Researcher: The target is a DUF3006 family protein from Adlercreutzia, or possibly one domain of it, and the site is a helical surface. The binder is a nanobody, and both chains are numbered sequentially, not by an antibody scheme.

Target sequence: MVLWGNIHGMDETNIIRDTLLEELERNERSQVIYAREIAVLPRGSVTVRMRAGHPYCYLKFREGDKVITQYVGPEEKVGDELRGNVERRRSLQDVLKRLRREHAFIEKALGRKHEA

Starting nanobody: QVQLVESGGGSVQAGGSLRLSCAASGNTSSINTMGWFRQGPGKEREGVASINLRYNLTYYTDSVKGRFTISQDNAKNTIYLQMNSLKPEDTAMYFCAGASSDNIFNIGPKGFAYWGRGTQVTVSS

The predicted pose of the binder on its target:
Amino acid sequence: MVLWGNIHGMDETNIIRDTLLEELERNERSQVIYAREIAVLPRGSVTVRMRAGHPYCYLKFREGDKVITQYVGPEEKVGDELRGNVERRRSLQDVLKRLRREHAFIEKALGRKHEA
Amino acid sequence: QVQLVESGGGSVQAGGSLRLSCAASGNTSSINTMGWFRQGPGKEREGVASINLRYNLTYYTDSVKGRFTISQDNAKNTIYLQMNSLKPEDTAMYFCAGASSDNIFNIGPKGFAYWGRGTQVTVSS
Repeated sequence: MVLWGNIHGMDETNIIRDTLLEELERNERSQVIYAREIAVLPRGSVTVRMRAGHPYCYLKFREGDKVITQYVGPEEKVGDELRGNVERRRSLQDVLKRLRREHAFIEKALGRKHEA
Repeated sequence: QVQLVESGGGSVQAGGSLRLSCAASGNTSSINTMGWFRQGPGKEREGVASINLRYNLTYYTDSVKGRFTISQDNAKNTIYLQMNSLKPEDTAMYFCAGASSDNIFNIGPKGFAYWGRGTQVTVSS
């Protein structure tokens, strides 16, 4: 019986590397998808101010060292949707953080991160 | 091969609730996104809700947002659709679908490679 030599070691190393490269590409595409959705969602937190007995919704967020308060609309008209979208943005940000940690892990496994 | 099997359909009066299940079996490791689709009489199949199985992110069309909830049980390879406040216009054949993509926001049927046979939901006035 003729043995196949030492092909299996090199083939397995190439398969593992190719799998990690595929996973890296999927991760990068996912980061783009979720970052685009984050960019169109309202940032900050919702605050409500009473004016003449009526509630109005504002977004409050930090830009540099300033706190910005931006008018959105009447509570009855925009409040539920605004709060839902703010929470959605936060959820997507948490996933994006996880994707970035996974990206760094895959890069380390490929031997890339410390070469720059 | 991947097999998706829906269950939990039936008839209910408007305002009622139903819970659909979809069990996935076979070589499911390539499925990253699952979704529910529906097709009413004489209508095209439309996406209803989707879930990313790895990150538990969910997406809903406007017509069901706030009324329907998609969820998963990873141990059972199963997703669910809890349908509350049902309306007659929710009457349709409901299909479970799977995709290799992570993109939950594009819920057109062309993005999904695996399909169940469907379960009927009928909502009477």

Modeller: Every structure and every verdict on binding here comes from computation, not experiment. The site mixes the target's Ile33, Tyr34, Leu92, Val95 and Leu99 with polar and charged residues, including Ser30, Glu37, Arg88, Arg98 and Glu102. The nanobody meets it mostly through CDR2 and CDR3. Swaps are always in the binder, and each mutant is compared with the working design, the best so far.

Researcher: Tyr59 in CDR2 grazes the target's Arg88. Asp102 in CDR3 rests on the target's Arg26 and hydrogen-bonds to its Ser30 and, through backbone, Tyr34. Gain, loss or no change from p.Tyr59Arg/p.Asp102Asn?

Modeller: A predicted loss. The nanobody sits differently, with Arg59 forming a salt bridge to the target's Glu81 and Asn102 only skimming its Ala39 and Val40. Both swaps add positive charge, which may disfavor the original fit near two arginines.

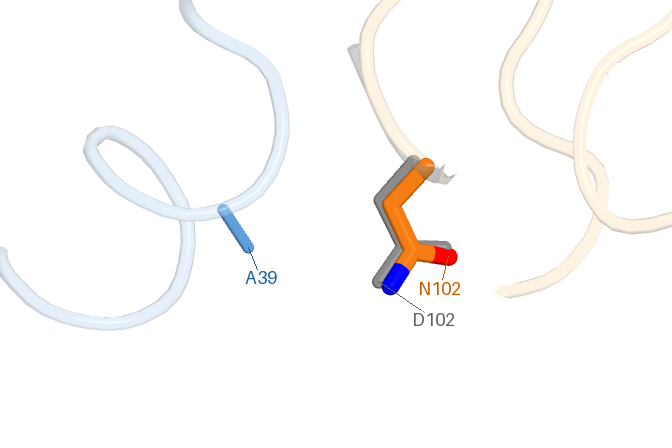
The p.Asp102Asn swap near target Ala39, with the old binder laid onto the new pose (old side chain gray, new orange, target blue). Throughout, dashed lines are the polar contacts of just the one model drawn; some don't hold up in repeat predictions, and the text doesn't count them.

Researcher: Asn32 in CDR1 leans on the target's Arg26, and Phe105 in CDR3 on its Ile33, Tyr34 and Glu37. Which way does p.Asn32Leu/p.Phe105Tyr shift affinity?

Modeller: Likely far downward. No reliable binding arrangement emerges. The added hydroxyl may fit poorly in a largely nonpolar contact, but Leu32 could also be responsible.

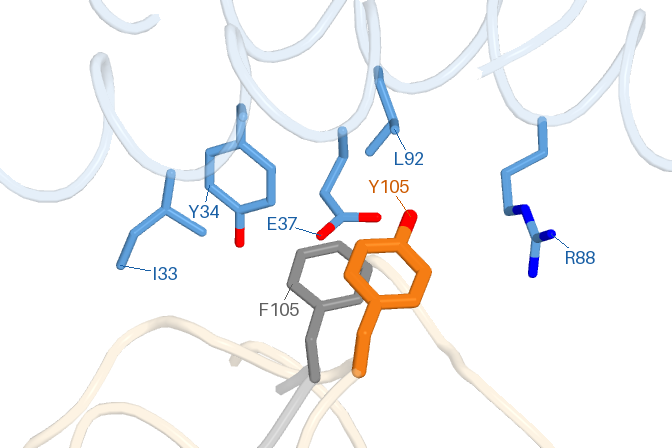
The p.Phe105Tyr swap beside target Ile33, Tyr34 and Glu37.

Researcher: In CDR2, Arg54 forms a salt bridge with the target's Glu23, near its like-charged Arg26. Leu57 lies against the target's Tyr34, Leu92 and Val95. Suppose we introduce p.Arg54Lys/p.Leu57Phe?

Modeller: Binding would probably weaken greatly, and the model cannot place the mutant with confidence. A ring may be too bulky at 57, while lysine keeps the charge at 54 but offers fewer hydrogen bonds.

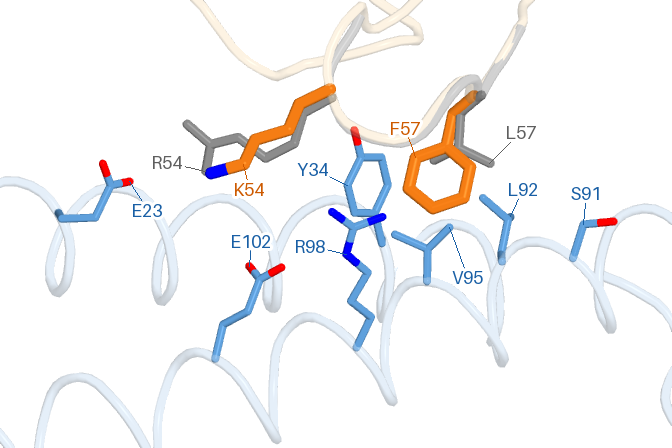
The p.Arg54Lys/p.Leu57Phe mutant laid onto the earlier pose, near target Glu23, Tyr34, Leu92 and Val95.

Researcher: Tyr55 in CDR2 covers the target's Val95, Arg98, Leu99 and Glu102, hydrogen-bonding to that glutamate. Asn32 sits on the target's Arg26. Is p.Asn32Gln/p.Tyr55Arg a good or bad idea?

Modeller: Bad, with a steep predicted drop and no trustworthy complex. Arginine plausibly suits this patch poorly, removing a flat ring and bringing positive charge beside the target's Arg98. The share due to Gln32 is unknown.

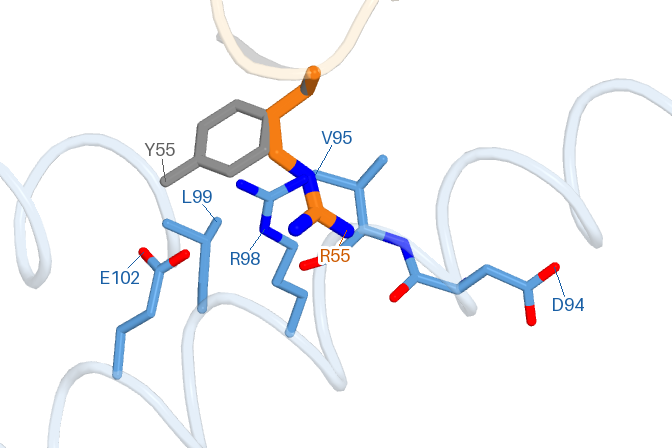
The p.Tyr55Arg swap laid onto the earlier pose, near target Val95, Arg98 and Leu99.

Researcher: Tyr55 and Leu57 both touch the target's Val95. How does p.Tyr55Arg/p.Leu57His change affinity?

Modeller: It probably lowers it sharply, again without a dependable docking. Two side chains covering hydrophobic surface become more polar, and burying them is likely costly.

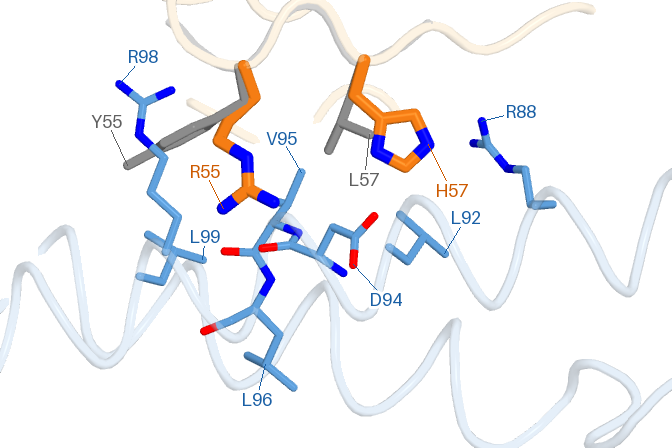
The p.Tyr55Arg/p.Leu57His mutant laid onto the earlier pose, near target Leu92, Val95 and Leu99.

Researcher: Asn32 contacts the target's Arg26, and Tyr55 has that hydrogen bond to its Glu102. What is p.Asn32Glu/p.Tyr55Phe likely to do to binding?

Modeller: Likely enhance it, and this becomes the working design. Phe55 still covers the target's Val95, Arg98 and Leu99, while Glu32 has no lasting contact. Besides the hydroxyl's bond, the binder loses Asn52's hydrogen bond to target Tyr34, Arg54's bridge to target Glu23, and Asp102's contact with target Arg26. Those losses don't explain a gain. Perhaps the plain ring settles better, though neither swap is isolated.

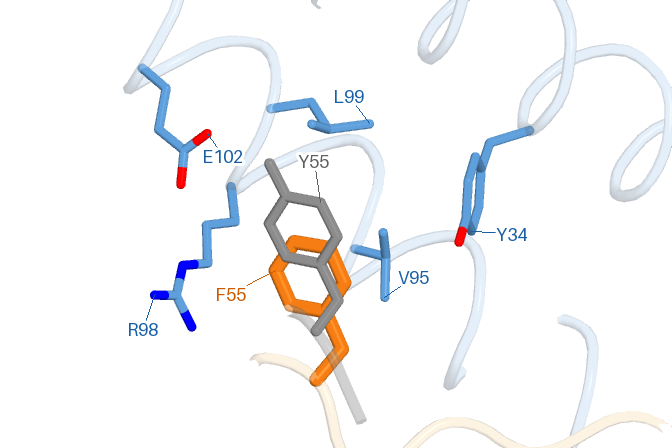
The p.Tyr55Phe swap among target Val95, Arg98, Leu99 and Glu102.

Researcher: The binder's Asp102 retains its hydrogen bonds to target Ser30 and Tyr34, and Phe105 now touches target Leu92 as well as Ile33, Tyr34 and Glu37. Gain, loss or no change from p.Asp102Lys/p.Phe105Asn?

Modeller: A large predicted loss, leaving the binder's position uncertain. Lysine reverses the charge and cannot accept a side-chain hydrogen bond, and asparagine is probably too small and polar to replace the ring.

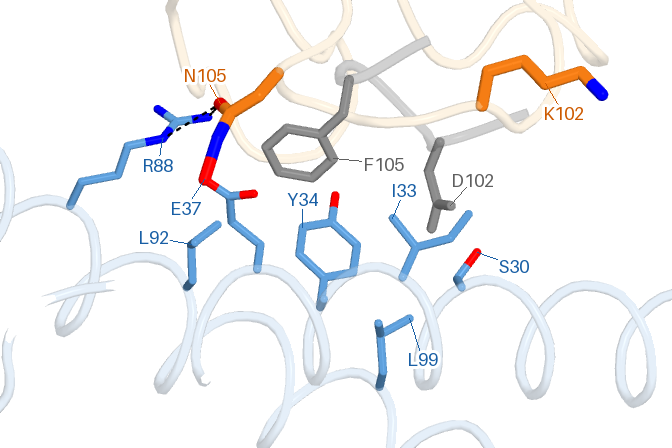
The p.Asp102Lys/p.Phe105Asn mutant beside target Ser30, Ile33, Tyr34 and Leu92.

Researcher: Tyr59 brushes the target's Arg88, and Ile104 in CDR3 brushes its Tyr34 and Arg88. Which way does p.Tyr59Phe/p.Ile104Val shift affinity?

Modeller: Neither way; affinity is likely about the same, so the working design stays. Phe59 still grazes target Arg88, and Val104 only target Tyr34. Trimming a hydroxyl and a methyl from such marginal contacts seems to matter little.

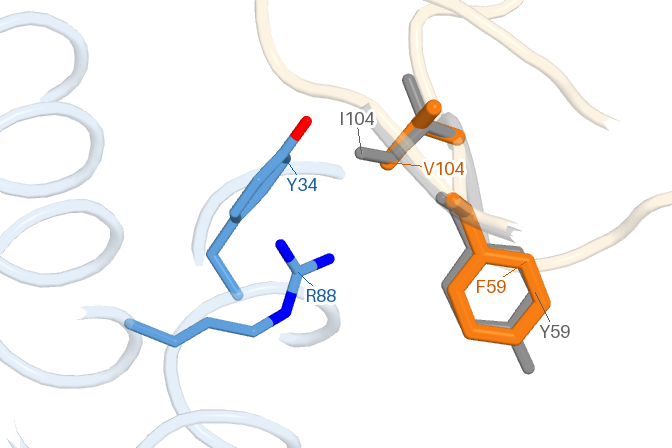
The p.Tyr59Phe/p.Ile104Val mutant near target Tyr34 and Arg88.

Researcher: Tyr59 has only that light touch on target Arg88, and Ser100 in CDR3 has no stable contact. What would happen with p.Tyr59Asn/p.Ser100Pro?

Modeller: Binding would likely improve, and both swaps are carried forward. Asn59 only skims target Arg88, and Pro100 stays off the target. The binder's Asp102 trades its hydrogen bonds to target Ser30 and Tyr34 for packing and a side-chain bond with Tyr34, and its Asn103 lets go of target Ile33. Proline may stiffen the loop helpfully, but the contacts don't settle the cause.

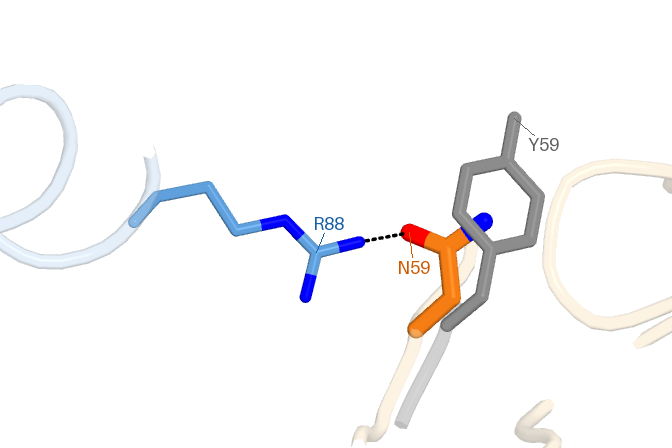
The p.Tyr59Asn swap next to target Arg88.

Researcher: Phe55 covers the target's Val95, Arg98 and Leu99, and Asp102 touches and hydrogen-bonds to its Tyr34. Good idea or bad, p.Phe55Gly/p.Asp102Trp?

Modeller: Bad; predicted binding falls heavily, with no convincing fit. Glycine strips away the ring, and tryptophan may crowd a spot that held a small polar group.

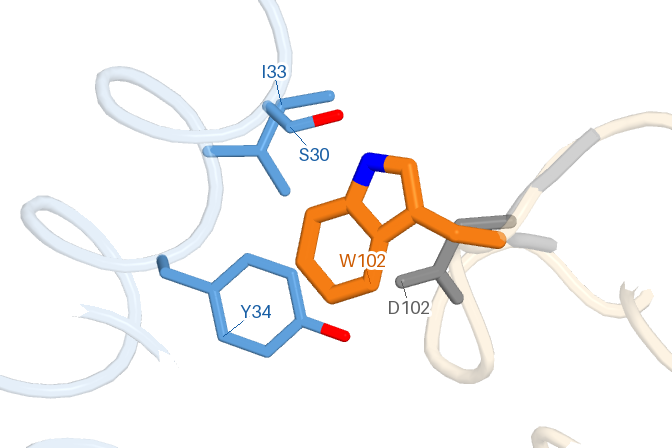
The p.Asp102Trp swap laid onto the earlier pose, near target Ser30, Ile33 and Tyr34.

Researcher: Glu32 makes no consistent contact, and Leu57 now rests on the target's Tyr34 and Leu92. How does p.Glu32Asn/p.Leu57Val change affinity?

Modeller: It probably raises it, giving a new working design. The restored Asn32 stays clear of the target, while Val57 sits on its Val95. The binder's Asp102 returns to a backbone hydrogen bond with target Tyr34, giving up its packing and side-chain bond there, and Asn103 regains target Ile33. A shorter hydrophobic side chain may let the loops seat better, though the reversion could contribute.

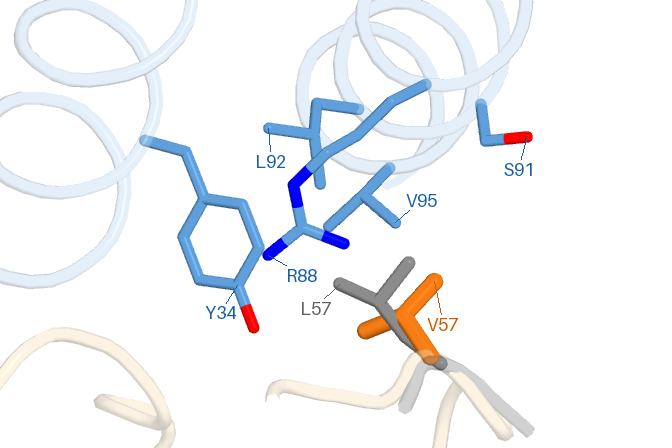
The p.Leu57Val swap near target Tyr34, Leu92 and Val95.

Researcher: In this design Asn59 hydrogen-bonds to the target's Arg88, and Phe105 lies against its Ile33, Tyr34, Glu37 and Leu92. What is p.Asn59Tyr/p.Phe105Gly likely to do?

Modeller: Likely diminish binding severely. Tyr59 merely grazes target Arg88, and Gly105 target Glu37. The binder's Ile104 gains contact with target Tyr34, but Val57 leaves target Val95 and Asp102 loses its backbone bond. Since earlier designs tolerate Tyr59, the missing ring at 105 is the stronger suspect.

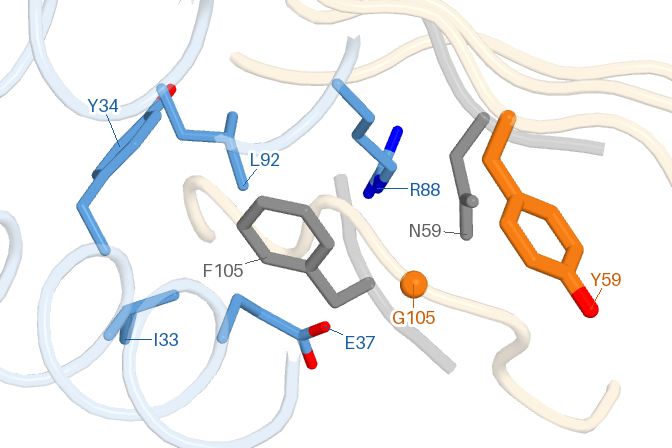
The p.Asn59Tyr/p.Phe105Gly mutant near target Ile33, Tyr34, Glu37 and Arg88.

Researcher: Phe55 sits on the target's Val95, Arg98 and Leu99, while Asn106 in CDR3 has no persistent contact. Gain, loss or no change from p.Phe55Tyr/p.Asn106Tyr?

Modeller: A large predicted loss, with no credible placement. The starting design accommodates Tyr55, so either the hydroxyl suits the present fit less well or a bulky residue at 106 disturbs CDR3.

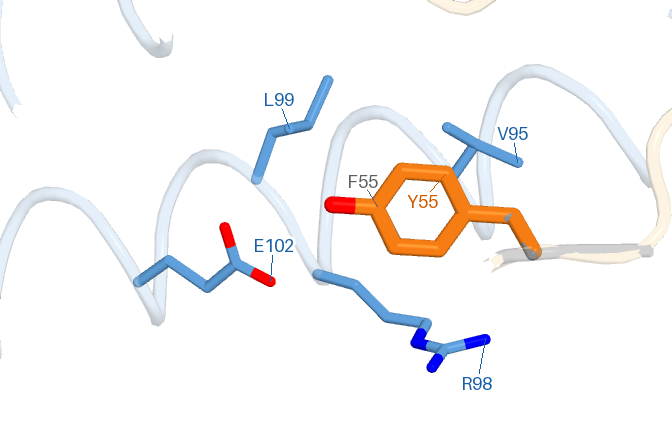
The p.Phe55Tyr swap laid onto the earlier pose, near target Val95, Arg98, Leu99 and Glu102.

Researcher: From those same contacts, which way does p.Phe55Tyr/p.Asn106Leu shift affinity?

Modeller: Likely far downward, and the complex is again uncertain. Tyr55 is common to both mutants, but so is losing Asn106, which might shape the loop without touching the target.

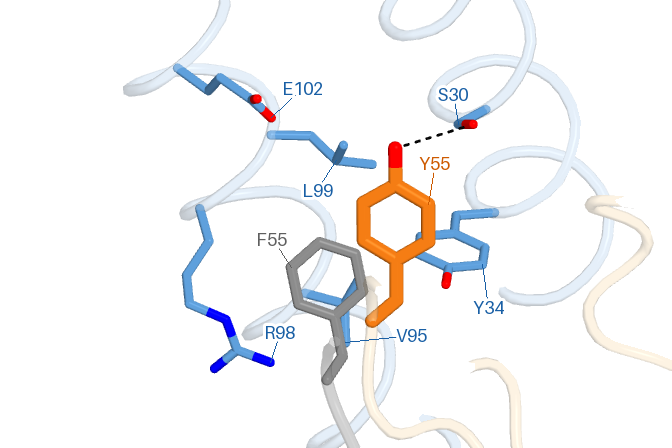
The p.Phe55Tyr swap beside target Tyr34, Val95, Arg98 and Leu99.

Researcher: With Phe55 still on that patch and Asn106 off the target, suppose we introduce p.Phe55His/p.Asn106Thr?

Modeller: Binding would probably weaken a great deal, with no well-defined docking. Histidine's smaller, more polar ring may cover valine and leucine poorly, although Thr106 remains a possible cause.

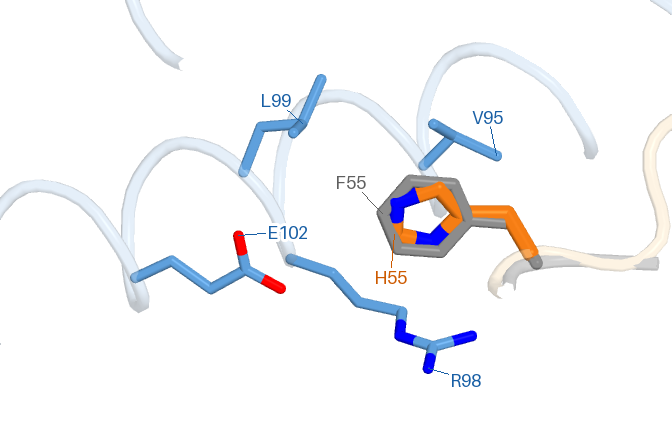
The p.Phe55His swap laid onto the earlier pose, near target Val95, Arg98 and Leu99.

Researcher: Neither Ser101 nor Ala113, both in CDR3, keeps contact with the target. Good idea or bad, p.Ser101Asp/p.Ala113Asp?

Modeller: Neither, really. Predicted binding holds steady, and the swaps aren't kept. Asp101 reaches the target's Arg26, while Asp113 stays away. A contact at the rim, probably exposed to water, may add little even between opposite charges.

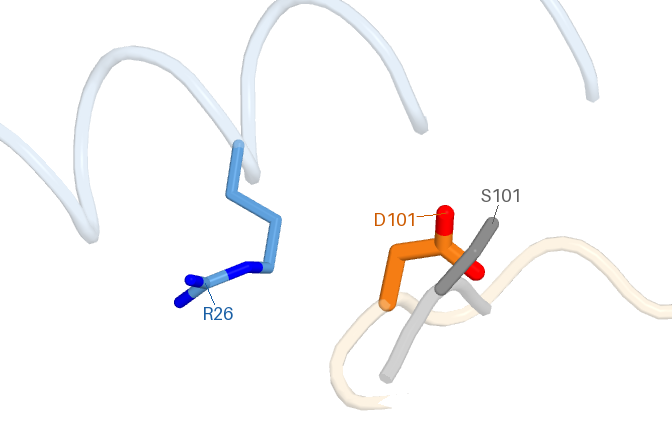
The p.Ser101Asp swap beside target Arg26.

Researcher: Arg54 now forms a salt bridge with the target's Glu102, next to Phe55 on its Val95, Arg98 and Leu99. How does p.Arg54Lys/p.Phe55Val change affinity?

Modeller: It probably lowers it drastically, and no reliable complex is found. Valine is hydrophobic but may be too short to span the patch, and lysine may hold the glutamate less well than arginine's forked tip.

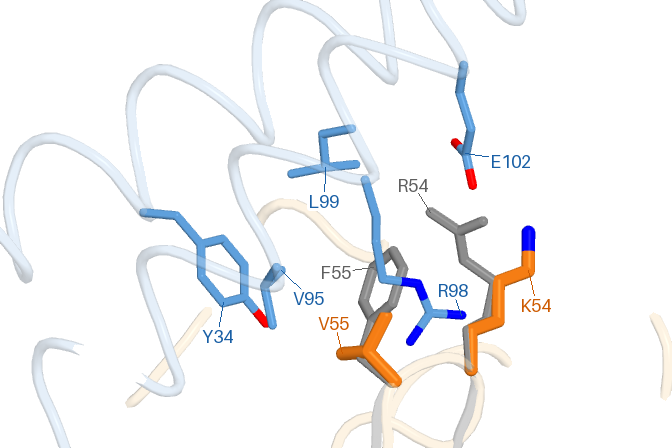
The p.Arg54Lys/p.Phe55Val mutant laid onto the earlier pose, near target Val95, Leu99 and Glu102.

Researcher: Starting from that same salt bridge and ring contact, what is p.Arg54Lys/p.Phe55Tyr likely to do?

Modeller: Likely diminish binding greatly, with no secure placement. Both swaps look conservative, so this corner may need precise geometry. Each appears only in paired mutants, so the blame can't be divided.

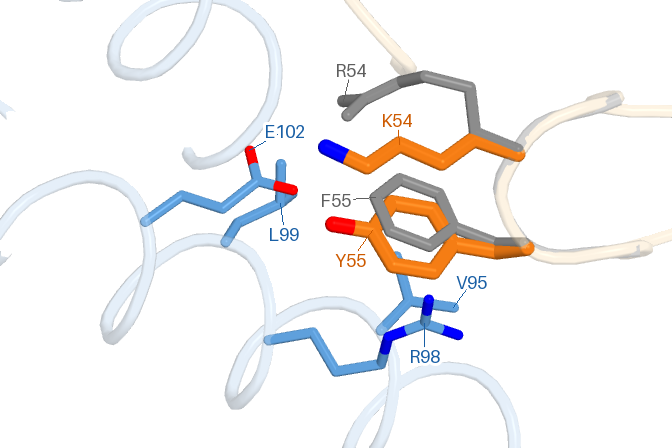
The p.Arg54Lys/p.Phe55Tyr mutant laid onto the earlier pose, near target Val95, Arg98 and Glu102.

Researcher: Which design is best overall?

Modeller: The one carrying p.Tyr55Phe/p.Leu57Val/p.Tyr59Asn/p.Ser100Pro, with position 32 back to asparagine. It is predicted to bind far better than the start, and its interface is modelled with confidence.

Final nanobody: QVQLVESGGGSVQAGGSLRLSCAASGNTSSINTMGWFRQGPGKEREGVASINLRFNVTNYTDSVKGRFTISQDNAKNTIYLQMNSLKPEDTAMYFCAGAPSDNIFNIGPKGFAYWGRGTQVTVSS

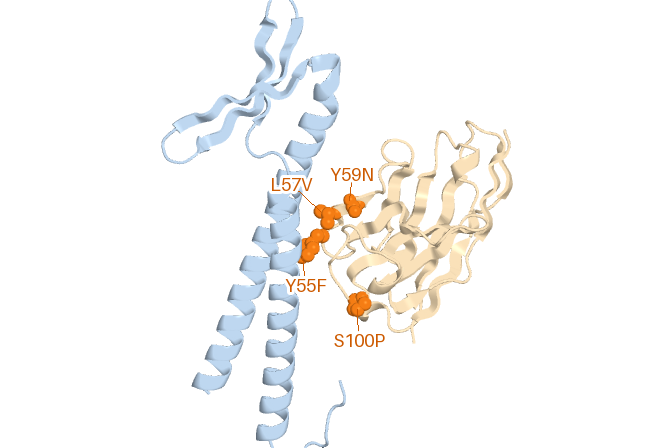
The whole final complex, with the target pale blue, the binder pale orange and side chains that differ from the start as orange spheres.

Researcher: What does this target want from a binder?

Modeller: The predictions favor two nonpolar rings: Phe55 on the target's Val95, Arg98 and Leu99, and Phe105 on its Ile33, Tyr34, Glu37 and Leu92. They also favor a compact hydrophobic residue at 57, valine, against target Val95.

Polar contacts surround these. The binder's Arg54 pairs with target Glu102, and Thr58, through backbone, and Asn59 hydrogen-bond to target Arg88. The binder's small, acidic Asp102 hydrogen-bonds to target Ser30 and Tyr34, Asn103 rests on target Ile33, and Pro100 may support the loop.

The predictions disfavor shrinking either ring or making it more polar, putting a ring at 57, and replacing the binder's Arg54, Asp102 or Asn106, while extra negative charge at the rim brings no clear gain. Because every swap comes with a partner, these preferences are inferences, firmest where several mutants agree.